The target is UPF0235 protein A2W00_00375, from an unclassified Candidatus Eisenbacteria bacterium.

Target sequence: MSARIAVRVHPGARRAGLQGWRDDGALRIAVAAPPEGGRANRALLELLSDVLGVRRSALTLVRGASARDKVVDVRGLEAAELRRRIAVALREQEGGASD

Starting binder, an antibody Fv, with H: marking the heavy chain and L: the light, each numbered sequentially from its first residue: VH: EVQLQQSGPELVQPGASVKISCKTSGYKFFLFSIHWVKQSHGKSLEWIGGIFLALGLTSYKQSFKDKATLTVDKSSSTAYMELNSLTSEDSAVYYCATLNRGYWGQGTLVTVSA VL: DILLTQSPAILSVSPGERVSFSCRASQSVSDYLHWFQQRINGSPRLLIEYTTELVSGIPSRFSGSGSGTDFTLTINSVESEDIADYYCQQRFNLPATFGSGTKLEIK

In silico complex, binder last:
Amino acid sequence: MSARIAVRVHPGARRAGLQGWRDDGALRIAVAAPPEGGRANRALLELLSDVLGVRRSALTLVRGASARDKVVDVRGLEAAELRRRIAVALREQEGGASD
Amino acid sequence: EVQLQQSGPELVQPGASVKISCKTSGYKFFLFSIHWVKQSHGKSLEWIGGIFLALGLTSYKQSFKDKATLTVDKSSSTAYMELNSLTSEDSAVYYCATLNRGYWGQGTLVTVSA
Amino acid sequence: DILLTQSPAILSVSPGERVSFSCRASQSVSDYLHWFQQRINGSPRLLIEYTTELVSGIPSRFSGSGSGTDFTLTINSVESEDIADYYCQQRFNLPATFGSGTKLEIK
Repeated sequence: MSARIAVRVHPGARRAGLQGWRDDGALRIAVAAPPEGGRANRALLELLSDVLGVRRSALTLVRGASARDKVVDVRGLEAAELRRRIAVALREQEGGASD
Repeated sequence: EVQLQQSGPELVQPGASVKISCKTSGYKFFLFSIHWVKQSHGKSLEWIGGIFLALGLTSYKQSFKDKATLTVDKSSSTAYMELNSLTSEDSAVYYCATLNRGYWGQGTLVTVSA
Repeated sequence: DILLTQSPAILSVSPGERVSFSCRASQSVSDYLHWFQQRINGSPRLLIEYTTELVSGIPSRFSGSGSGTDFTLTINSVESEDIADYYCQQRFNLPATFGSGTKLEIK
């Protein structure tokens, strides 16, 4: 019982956040951490843990450790629920930005 | 920069309830989780539970499931923890924190009078 | 639950000395081990994340090392402002847990 999500990571951003879906279905994500030493990867997984409401140990980076295009496996969620939670986070982010 | 401002000290009687607030500012509230931590007199820190702000989902340490209730008011960017059925063992400083980001509130002293 | 055991309970050193704090986990937390400082009447302050990563604004005299179950925080030249309690923390698994702390005293 797991689901995978493709992501495009932008390290070294001024603010961490979700940047929406790409045309190819990947989720664009900015992290503040630099790419070196696996720091961007750890920041990515911490952000996804908060966004998806899952413990860190449920997340595994299964592809793209040294690339900006990555695949993350999320244990304990079905694909539809994973997508629903991302949609909630994107909507909340848009509402928060209007403040 | 995220700032966490907690409500002030509480002096309460045994059996009462208290609701502690944690107002966040300075960043996008909805991307974080807020966690609550208990620190008894001269003792280590104990995680109570957390609330994932976008989803409103909660997670509790088992020993606190019947003691604490975590909620959020998104319109005011404020998280809350309610502690019920207070006893002297609940006397402590309580912190809210964004654990992953290292931001902590100033702490709220709760004193349960004998 | 992952138990974090810190030793010793109290470290007493002179200014300028090198000091090390130990944290042992009851099961592997990989490199997801974090260190906090708490001064008297203060809130915890994050020093090191992910075992070795110094947080922005933290003096370079602080460093971290270790992996898996055995972790060390080091201050290479202790200053008077370093008087505090030091805690290790993991949030790799829930519940998140903290060590019992080590008090640093300076003579």

Every structure and every verdict on binding below is computed from a predicted interface; none of it has been measured.

## Trial 1: H:Y27L/L:Y32N

With the reference (the best design so far, here the starting one) as the baseline, H:Y27L/L:Y32N is predicted to lower affinity for the target by a large margin. In the reference, H:Y27 in CDR-H1 packs against target R15, and its side chain hydrogen-bonds to the backbone of target A16. L:Y32 in CDR-L1 packs against target R42 and R56 and hydrogen-bonds to R56. The variant yields no trustworthy bound pose, so its own contacts can't be read. Leucine at H:27 has neither the ring nor the hydroxyl of tyrosine, which may contribute, but the pair can't be separated. The reference stays.

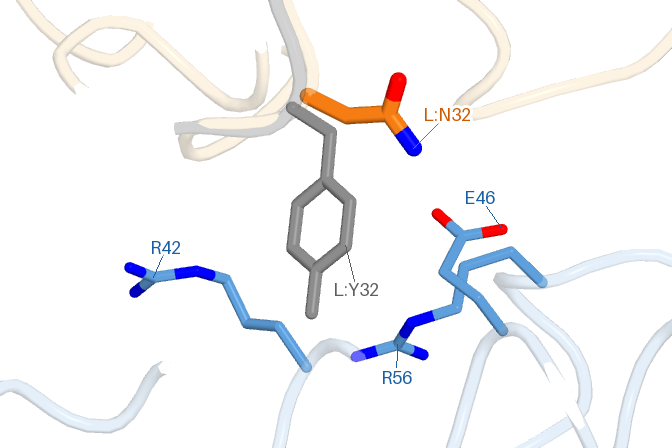
L:Y32N laid onto the earlier design's pose, with the old side chain in gray, the new one in orange, and target R42, E46 and R56 in blue. Dashes in these pictures mark polar contacts in a single prediction; only those that persist from model to model count as bonds in the text.

## Trial 2: H:L99N

Entry for the H:L99N variant of this binder. Predicted verdict: severely impaired binder. H:L99 sits in CDR-H3 but makes no steady contact with the target, and the variant has no pose reliable enough to interpret. The contacts therefore don't explain the loss. Perhaps a polar asparagine in place of a greasy leucine unsettles the loop itself. The reference is unchanged.

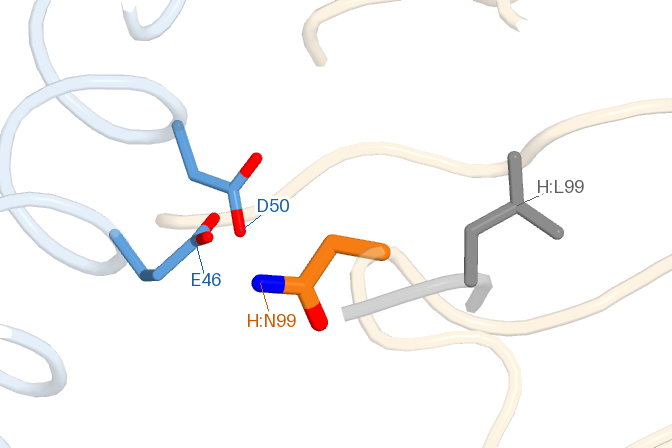
H:L99N laid onto the earlier design's pose, with target E46 and D50.

## Trial 3: H:R101F

For the H:R101F variant, we'd expect binding to be much weaker than the reference's. H:R101, near the end of CDR-H3, only grazes target L47, and the model doesn't settle on a dependable pose for the phenylalanine version. So slight a contact can't account for so large a drop. The substitution does trade a positive charge for a neutral ring, which may not suit this loop. The reference stays.

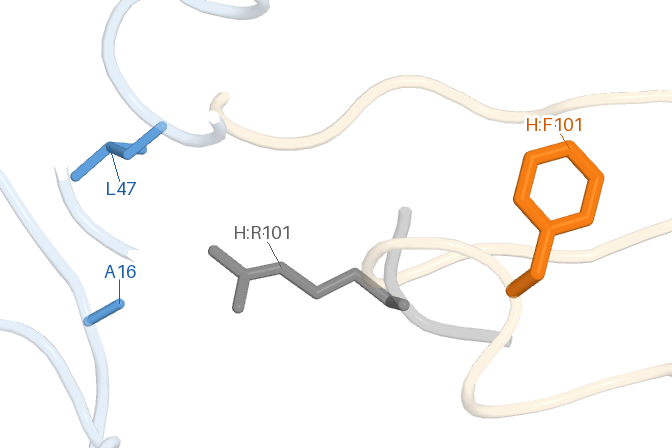
H:R101F, with target A16 and L47.

## Trial 4: H:N100Y/L:L94W

With the reference as the baseline, H:N100Y/L:L94W is predicted to keep affinity for the target about where it was. H:N100 in CDR-H3 hydrogen-bonds to target E46 and D50 and packs on E46; tyrosine there merely brushes target A16 and D50. L:L94 in CDR-L3 packs on target R55, and tryptophan extends that packing to V54. Elsewhere, L:F92 gains packing on target R56 but loses a backbone hydrogen bond to S57, and H:Y27 loses its bond to the backbone of A16. The larger surface of tryptophan may offset the lost polar contacts. Neither substitution is carried forward.

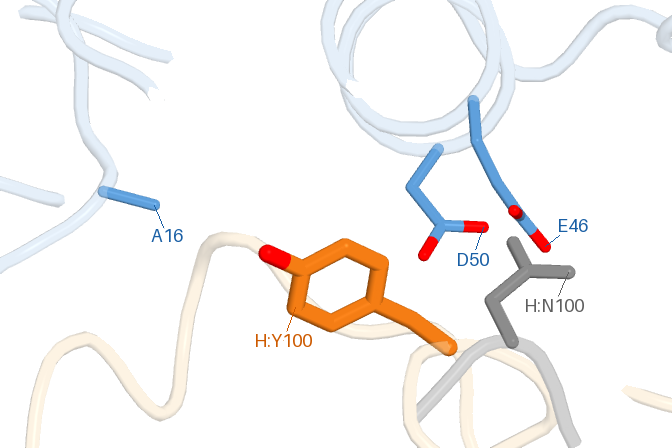
H:N100Y, with target A16, E46 and D50.

## Trial 5: H:L31I/L:Y32D

Entry for the H:L31I/L:Y32D variant of this binder. Predicted verdict: impaired binder. H:L31 in CDR-H1 lightly touches several target residues, among them L47 and V51; isoleucine packs on those two more firmly. At L:32, the tyrosine's packing on target R42 and R56 and its hydrogen bond to R56 shrink to a faint touch on R56. H:F30 also stops packing on target E92. The smaller aspartate may give up more than isoleucine gains, though the two were tried only as a pair here. The reference holds.

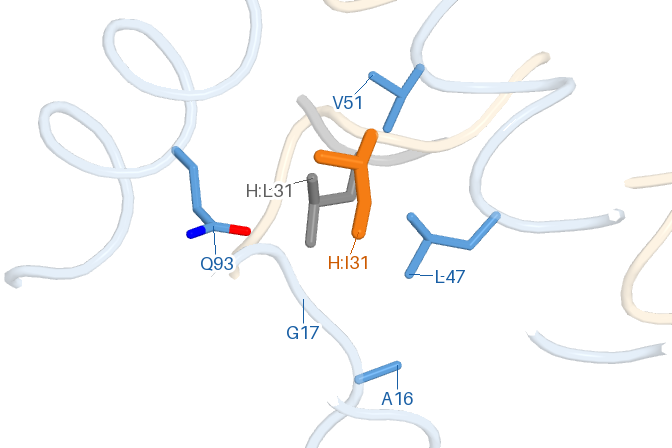
H:L31I, with target A16, G17, L47, V51 and Q93.

## Trial 6: H:F52M/L:Y32H

For the H:F52M/L:Y32H variant, we'd expect binding to be much weaker than the reference's. H:F52 in CDR-H2 packs on target D50 and G53, while L:Y32 packs on R42 and R56 and hydrogen-bonds to R56. No credible pose emerges for the variant, so the fate of these contacts is unknown. Methionine replaces a rigid ring with a flexible chain, a possible cost at H:52, but the histidine could be just as responsible. The reference stays.

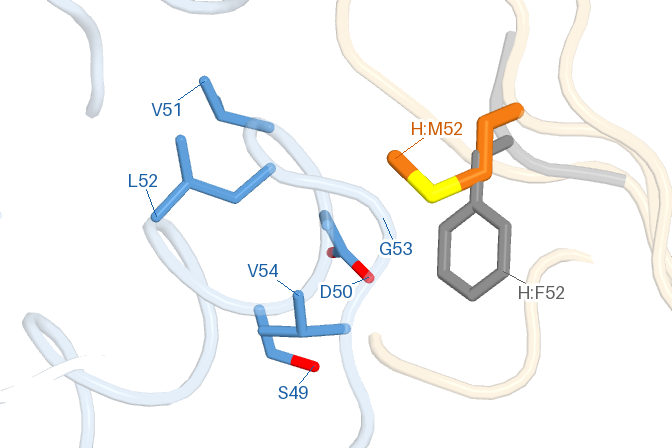
H:F52M, with target S49, D50, V51, L52, G53 and V54.

## Trial 7: H:S33G/H:F52Y

With the reference as the baseline, H:S33G/H:F52Y is predicted to lower affinity for the target by a large margin. H:S33 in CDR-H1 hydrogen-bonds to target D50, the same residue that H:F52 packs against along with G53. The variant's pose is too uncertain to show what replaces them. Glycine has no side chain with which to make the serine's bond, which may be part of the loss; how much the added hydroxyl at H:52 matters can't be told from this pair. The reference is unchanged.

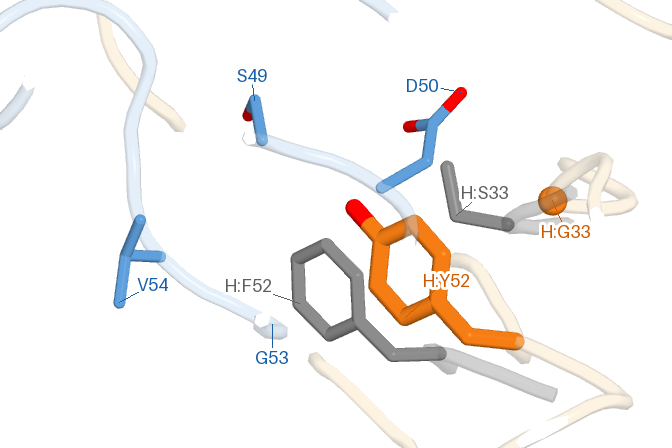
H:F52Y and H:S33G, with target S49, D50, G53 and V54.

## Trial 8: L:D31E/L:L94W

Entry for the L:D31E/L:L94W variant of this binder. Predicted verdict: improved binder. L:D31 in CDR-L1 forms a salt bridge with target R42, and glutamate, one carbon longer, preserves it. At L:94, leucine's packing on target R55 widens under tryptophan to include V54. H:L31 also comes to pack on target L18. The broader aromatic surface may help, but the gain belongs to the pair. Both substitutions are kept, and this design becomes the reference.

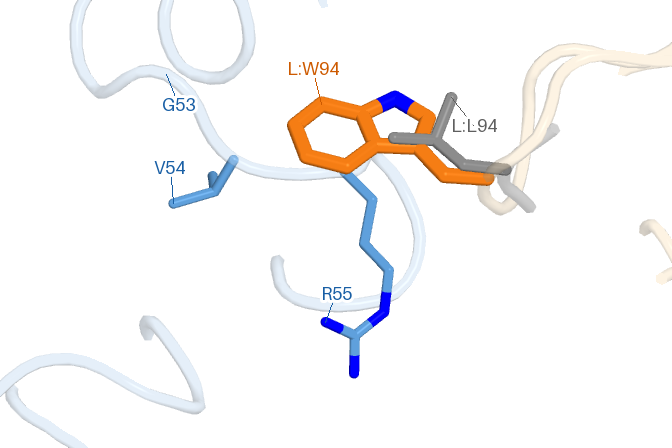
L:L94W, with target G53, V54 and R55.

## Trial 9: H:R101K/L:Y32D

For the H:R101K/L:Y32D variant, we'd expect binding to be stronger than the reference's. H:101 makes no steady target contact as arginine or as lysine, though its positive charge is preserved. L:Y32 again gives up its packing on target R42 and R56 and its hydrogen bond to R56, leaving aspartate barely in reach of R56. H:N100 loses its hydrogen bond to target E46, and L:E49 lies near E46, a pairing of like charges. These contacts don't explain the gain. A negative charge near target arginines may help, yet L:Y32D was in a losing pair in trial 5, with a different partner and an earlier reference. Both substitutions go forward in the new reference.

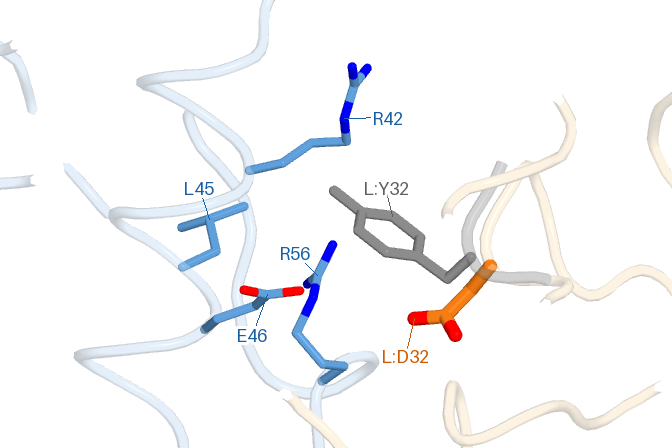
L:Y32D, with target R42, L45, E46 and R56.

## Trial 10: L:F92N/L:W94D

With the reference as the baseline, L:F92N/L:W94D is predicted to lower affinity for the target by a large margin. L:F92 in CDR-L3 packs on target S57 and hydrogen-bonds to it through its backbone; asparagine only skims that residue. Aspartate at L:94 gains a salt bridge with target R55 but no longer packs on V54. L:N93, between them, loses its hydrogen bonds to R55 and S57, and H:A54 loses its packing on E92. One new salt bridge may not repay the lost aromatic surface, although the pair leaves the blame shared. The reference stays.

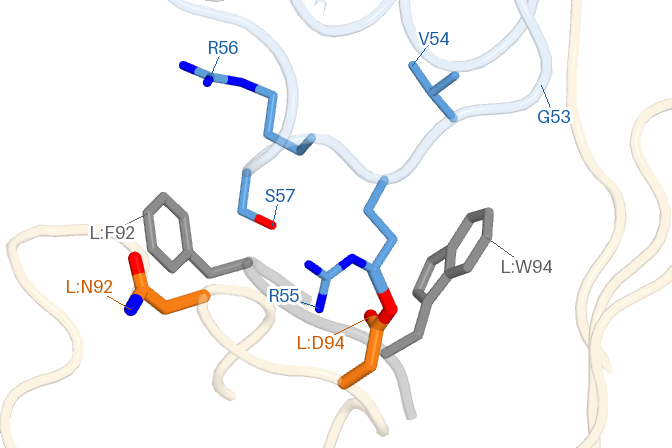
L:W94D and L:F92N, with target G53, V54, R55, R56 and S57.

## Trial 11: H:F52L

Entry for the H:F52L variant of this binder. Predicted verdict: severely impaired binder. Here H:52 changes alone. Phenylalanine packs on target D50 and G53, whereas leucine reaches only D50, and nearby H:L55 loses its packing on target L52. Leucine is greasy too, so the likelier shortfall is the missing flat ring. The reference is unchanged.

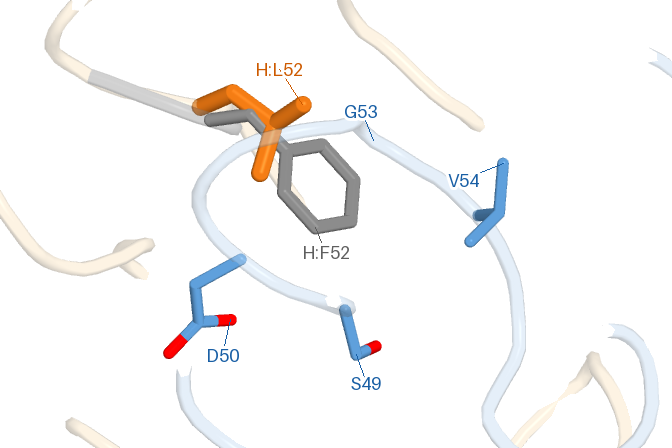
H:F52L, with target S49, D50, G53 and V54.

## Trial 12: H:F52I

For the H:F52I variant, we'd expect binding to be weaker than the reference's. Isoleucine still packs on target D50 and G53, just as phenylalanine does, so the list of contacts doesn't account for the loss. Its smaller, non-aromatic side chain may simply cover less of the surface. The reference stays.

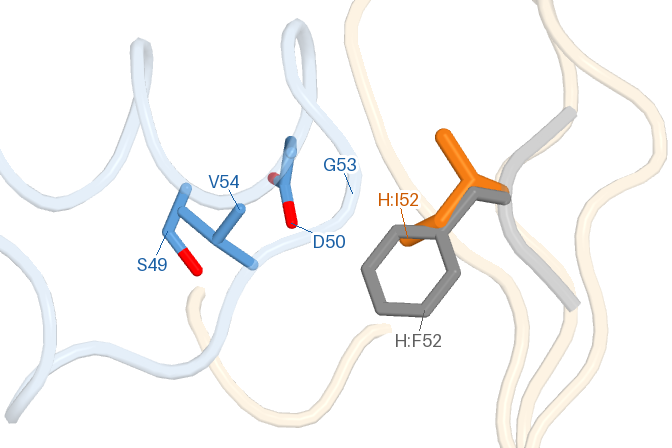
H:F52I, with target S49, D50, G53 and V54.

## Trial 13: H:S33R/L:Y50Q

With the reference as the baseline, H:S33R/L:Y50Q is predicted to lower affinity for the target by a large margin. H:S33 hydrogen-bonds to target D50. L:Y50 in CDR-L2 packs on target R42 and E46 and hydrogen-bonds to E46. The variant has no pose firm enough to show the new contacts. Arginine's charge could in principle suit D50, but its bulk may not fit where a small serine sat; losing the L:50 ring could matter as well. The reference holds.

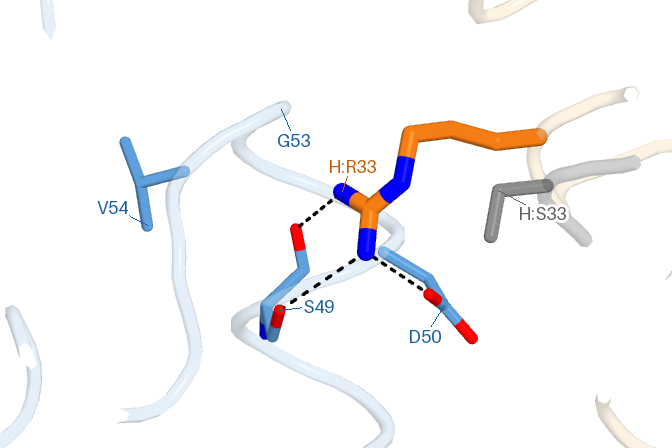
H:S33R, with target S49, D50, G53 and V54.

## Trial 14: H:K28L

Entry for the H:K28L variant of this binder. Predicted verdict: equivalent binder. H:K28 in CDR-H1 has only a passing touch on target Q93 and G96, and leucine has an equally light one on A16. With so little contact either way, the swap of charge for grease probably has little to act on. The substitution isn't carried forward.

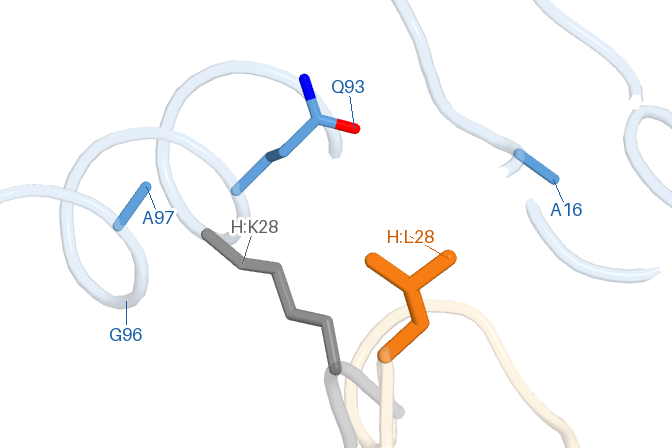
H:K28L, with target A16, Q93, G96 and A97.

## Trial 15: L:N93D

For the L:N93D variant, we'd expect binding to be stronger than the reference's. L:N93 in CDR-L3 hydrogen-bonds to target R55 and S57. Aspartate keeps the bond to S57, packs on it, and turns the R55 contact into a salt bridge, while L:F92 gives up a backbone hydrogen bond to S57. A negative charge facing an arginine is the probable advantage, and here no other substitution shares the credit. L:N93D is kept, and this design becomes the reference.

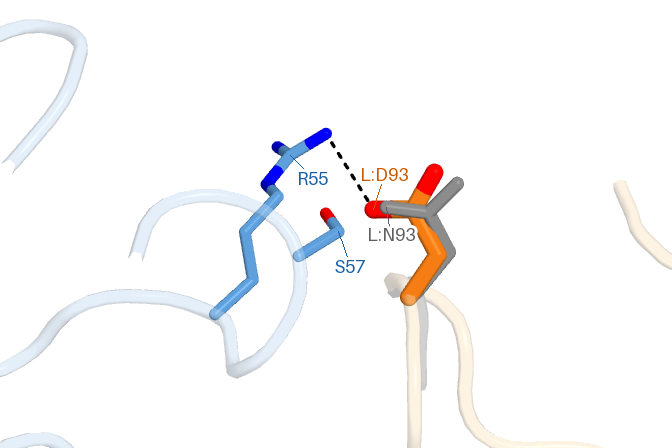
L:N93D, with target R55 and S57.

## Trial 16: H:F32H/H:L55I

With the reference as the baseline, H:F32H/H:L55I is predicted to lower affinity for the target. H:32 in CDR-H1 barely meets target D50 with either side chain, and H:55 in CDR-H2 packs on target L52, R85 and V88 as leucine or isoleucine. L:W94 gains packing on G53 and L:F92 a backbone hydrogen bond to S57, but H:A54 and H:K74 both stop packing on target E92. That loss may outweigh the gains, though which substitution causes it is unclear. The reference stays.

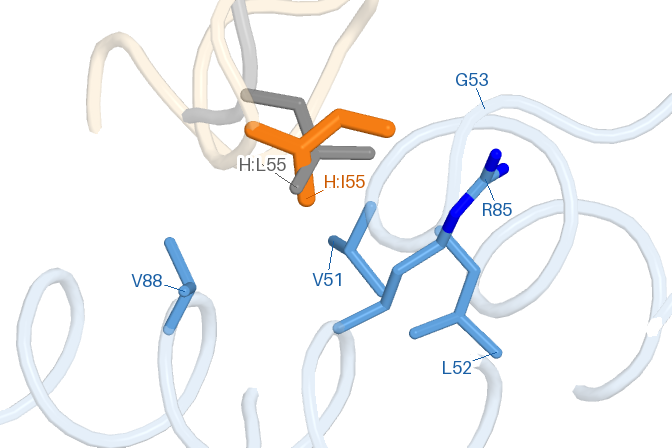
H:L55I, with target V51, L52, G53, R85 and V88.

## Trial 17: L:W94E

Entry for the L:W94E variant of this binder. Predicted verdict: impaired binder. L:W94 packs on target V54 and R55; glutamate packs only on R55, with no salt bridge seen, and H:A54 loses its packing on E92. Glutamate lacks the broad aromatic surface that tryptophan lays over this loop, a likely reason for the loss. The reference is unchanged.

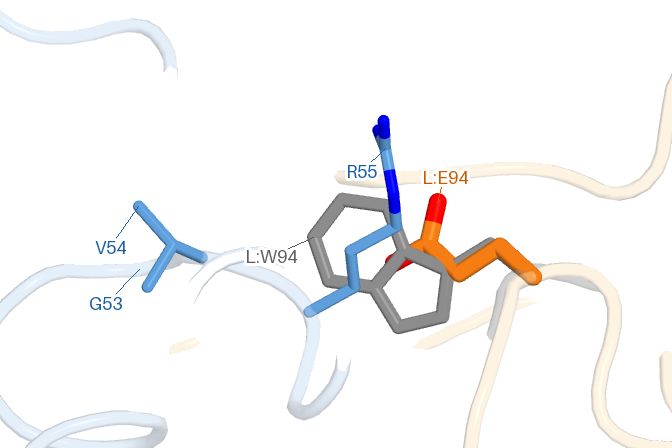
L:W94E, with target G53, V54 and R55.

## The best design

The best design is the one from trial 15, carrying H:R101K, L:D31E, L:Y32D, L:N93D and L:L94W. It is predicted to bind far better than the starting binder.

Final binder sequence: VH: EVQLQQSGPELVQPGASVKISCKTSGYKFFLFSIHWVKQSHGKSLEWIGGIFLALGLTSYKQSFKDKATLTVDKSSSTAYMELNSLTSEDSAVYYCATLNKGYWGQGTLVTVSA VL: DILLTQSPAILSVSPGERVSFSCRASQSVSEDLHWFQQRINGSPRLLIEYTTELVSGIPSRFSGSGSGTDFTLTINSVESEDIADYYCQQRFDWPATFGSGTKLEIK

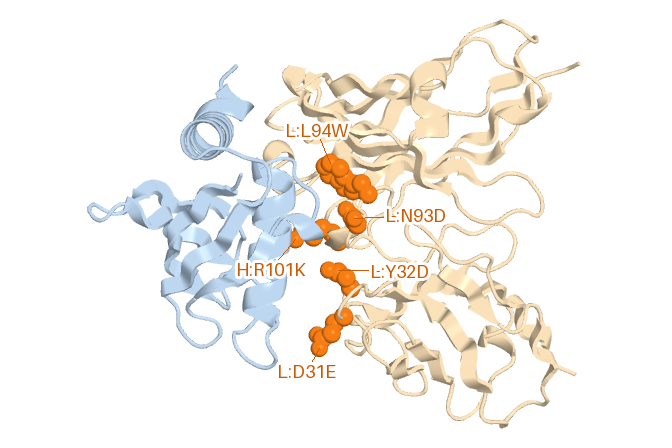
The whole final complex, with the target in pale blue, the binder in pale orange, and the side chains that differ from the start as orange spheres.

## What this target wants from a binder

The predictions favor a light chain that brings negative charge to the target's arginines. In the final model, L:E31 pairs with R42, L:D32 with R56, L:E53 with R42 and L:D93 with R55. Only L:N93D was tested alone; L:Y32D both lost and won in pairs, so its own value is unsettled. Acid isn't welcome everywhere: L:94 favors tryptophan over V54 and R55, and glutamate there loses on its own.

The heavy chain meets a different surface. H:52 favors phenylalanine against D50 and G53: leucine and isoleucine each lose alone, while methionine and tyrosine failed only in pairs. H:33 seems to want a small side chain that can hydrogen-bond to D50, though glycine and arginine were also tested only with partners. H:L55 covers L52, R85 and V88, and H:K74 supplies the positive charge that E92 suits.

In CDR-H3, the predictions favor keeping H:L99 and a basic residue at H:101, even though neither shows steady contact. H:28 tolerates change. What to avoid, then, is trimming the aromatic residues at H:52 and L:94, or trading a broad packing surface for a lone charge.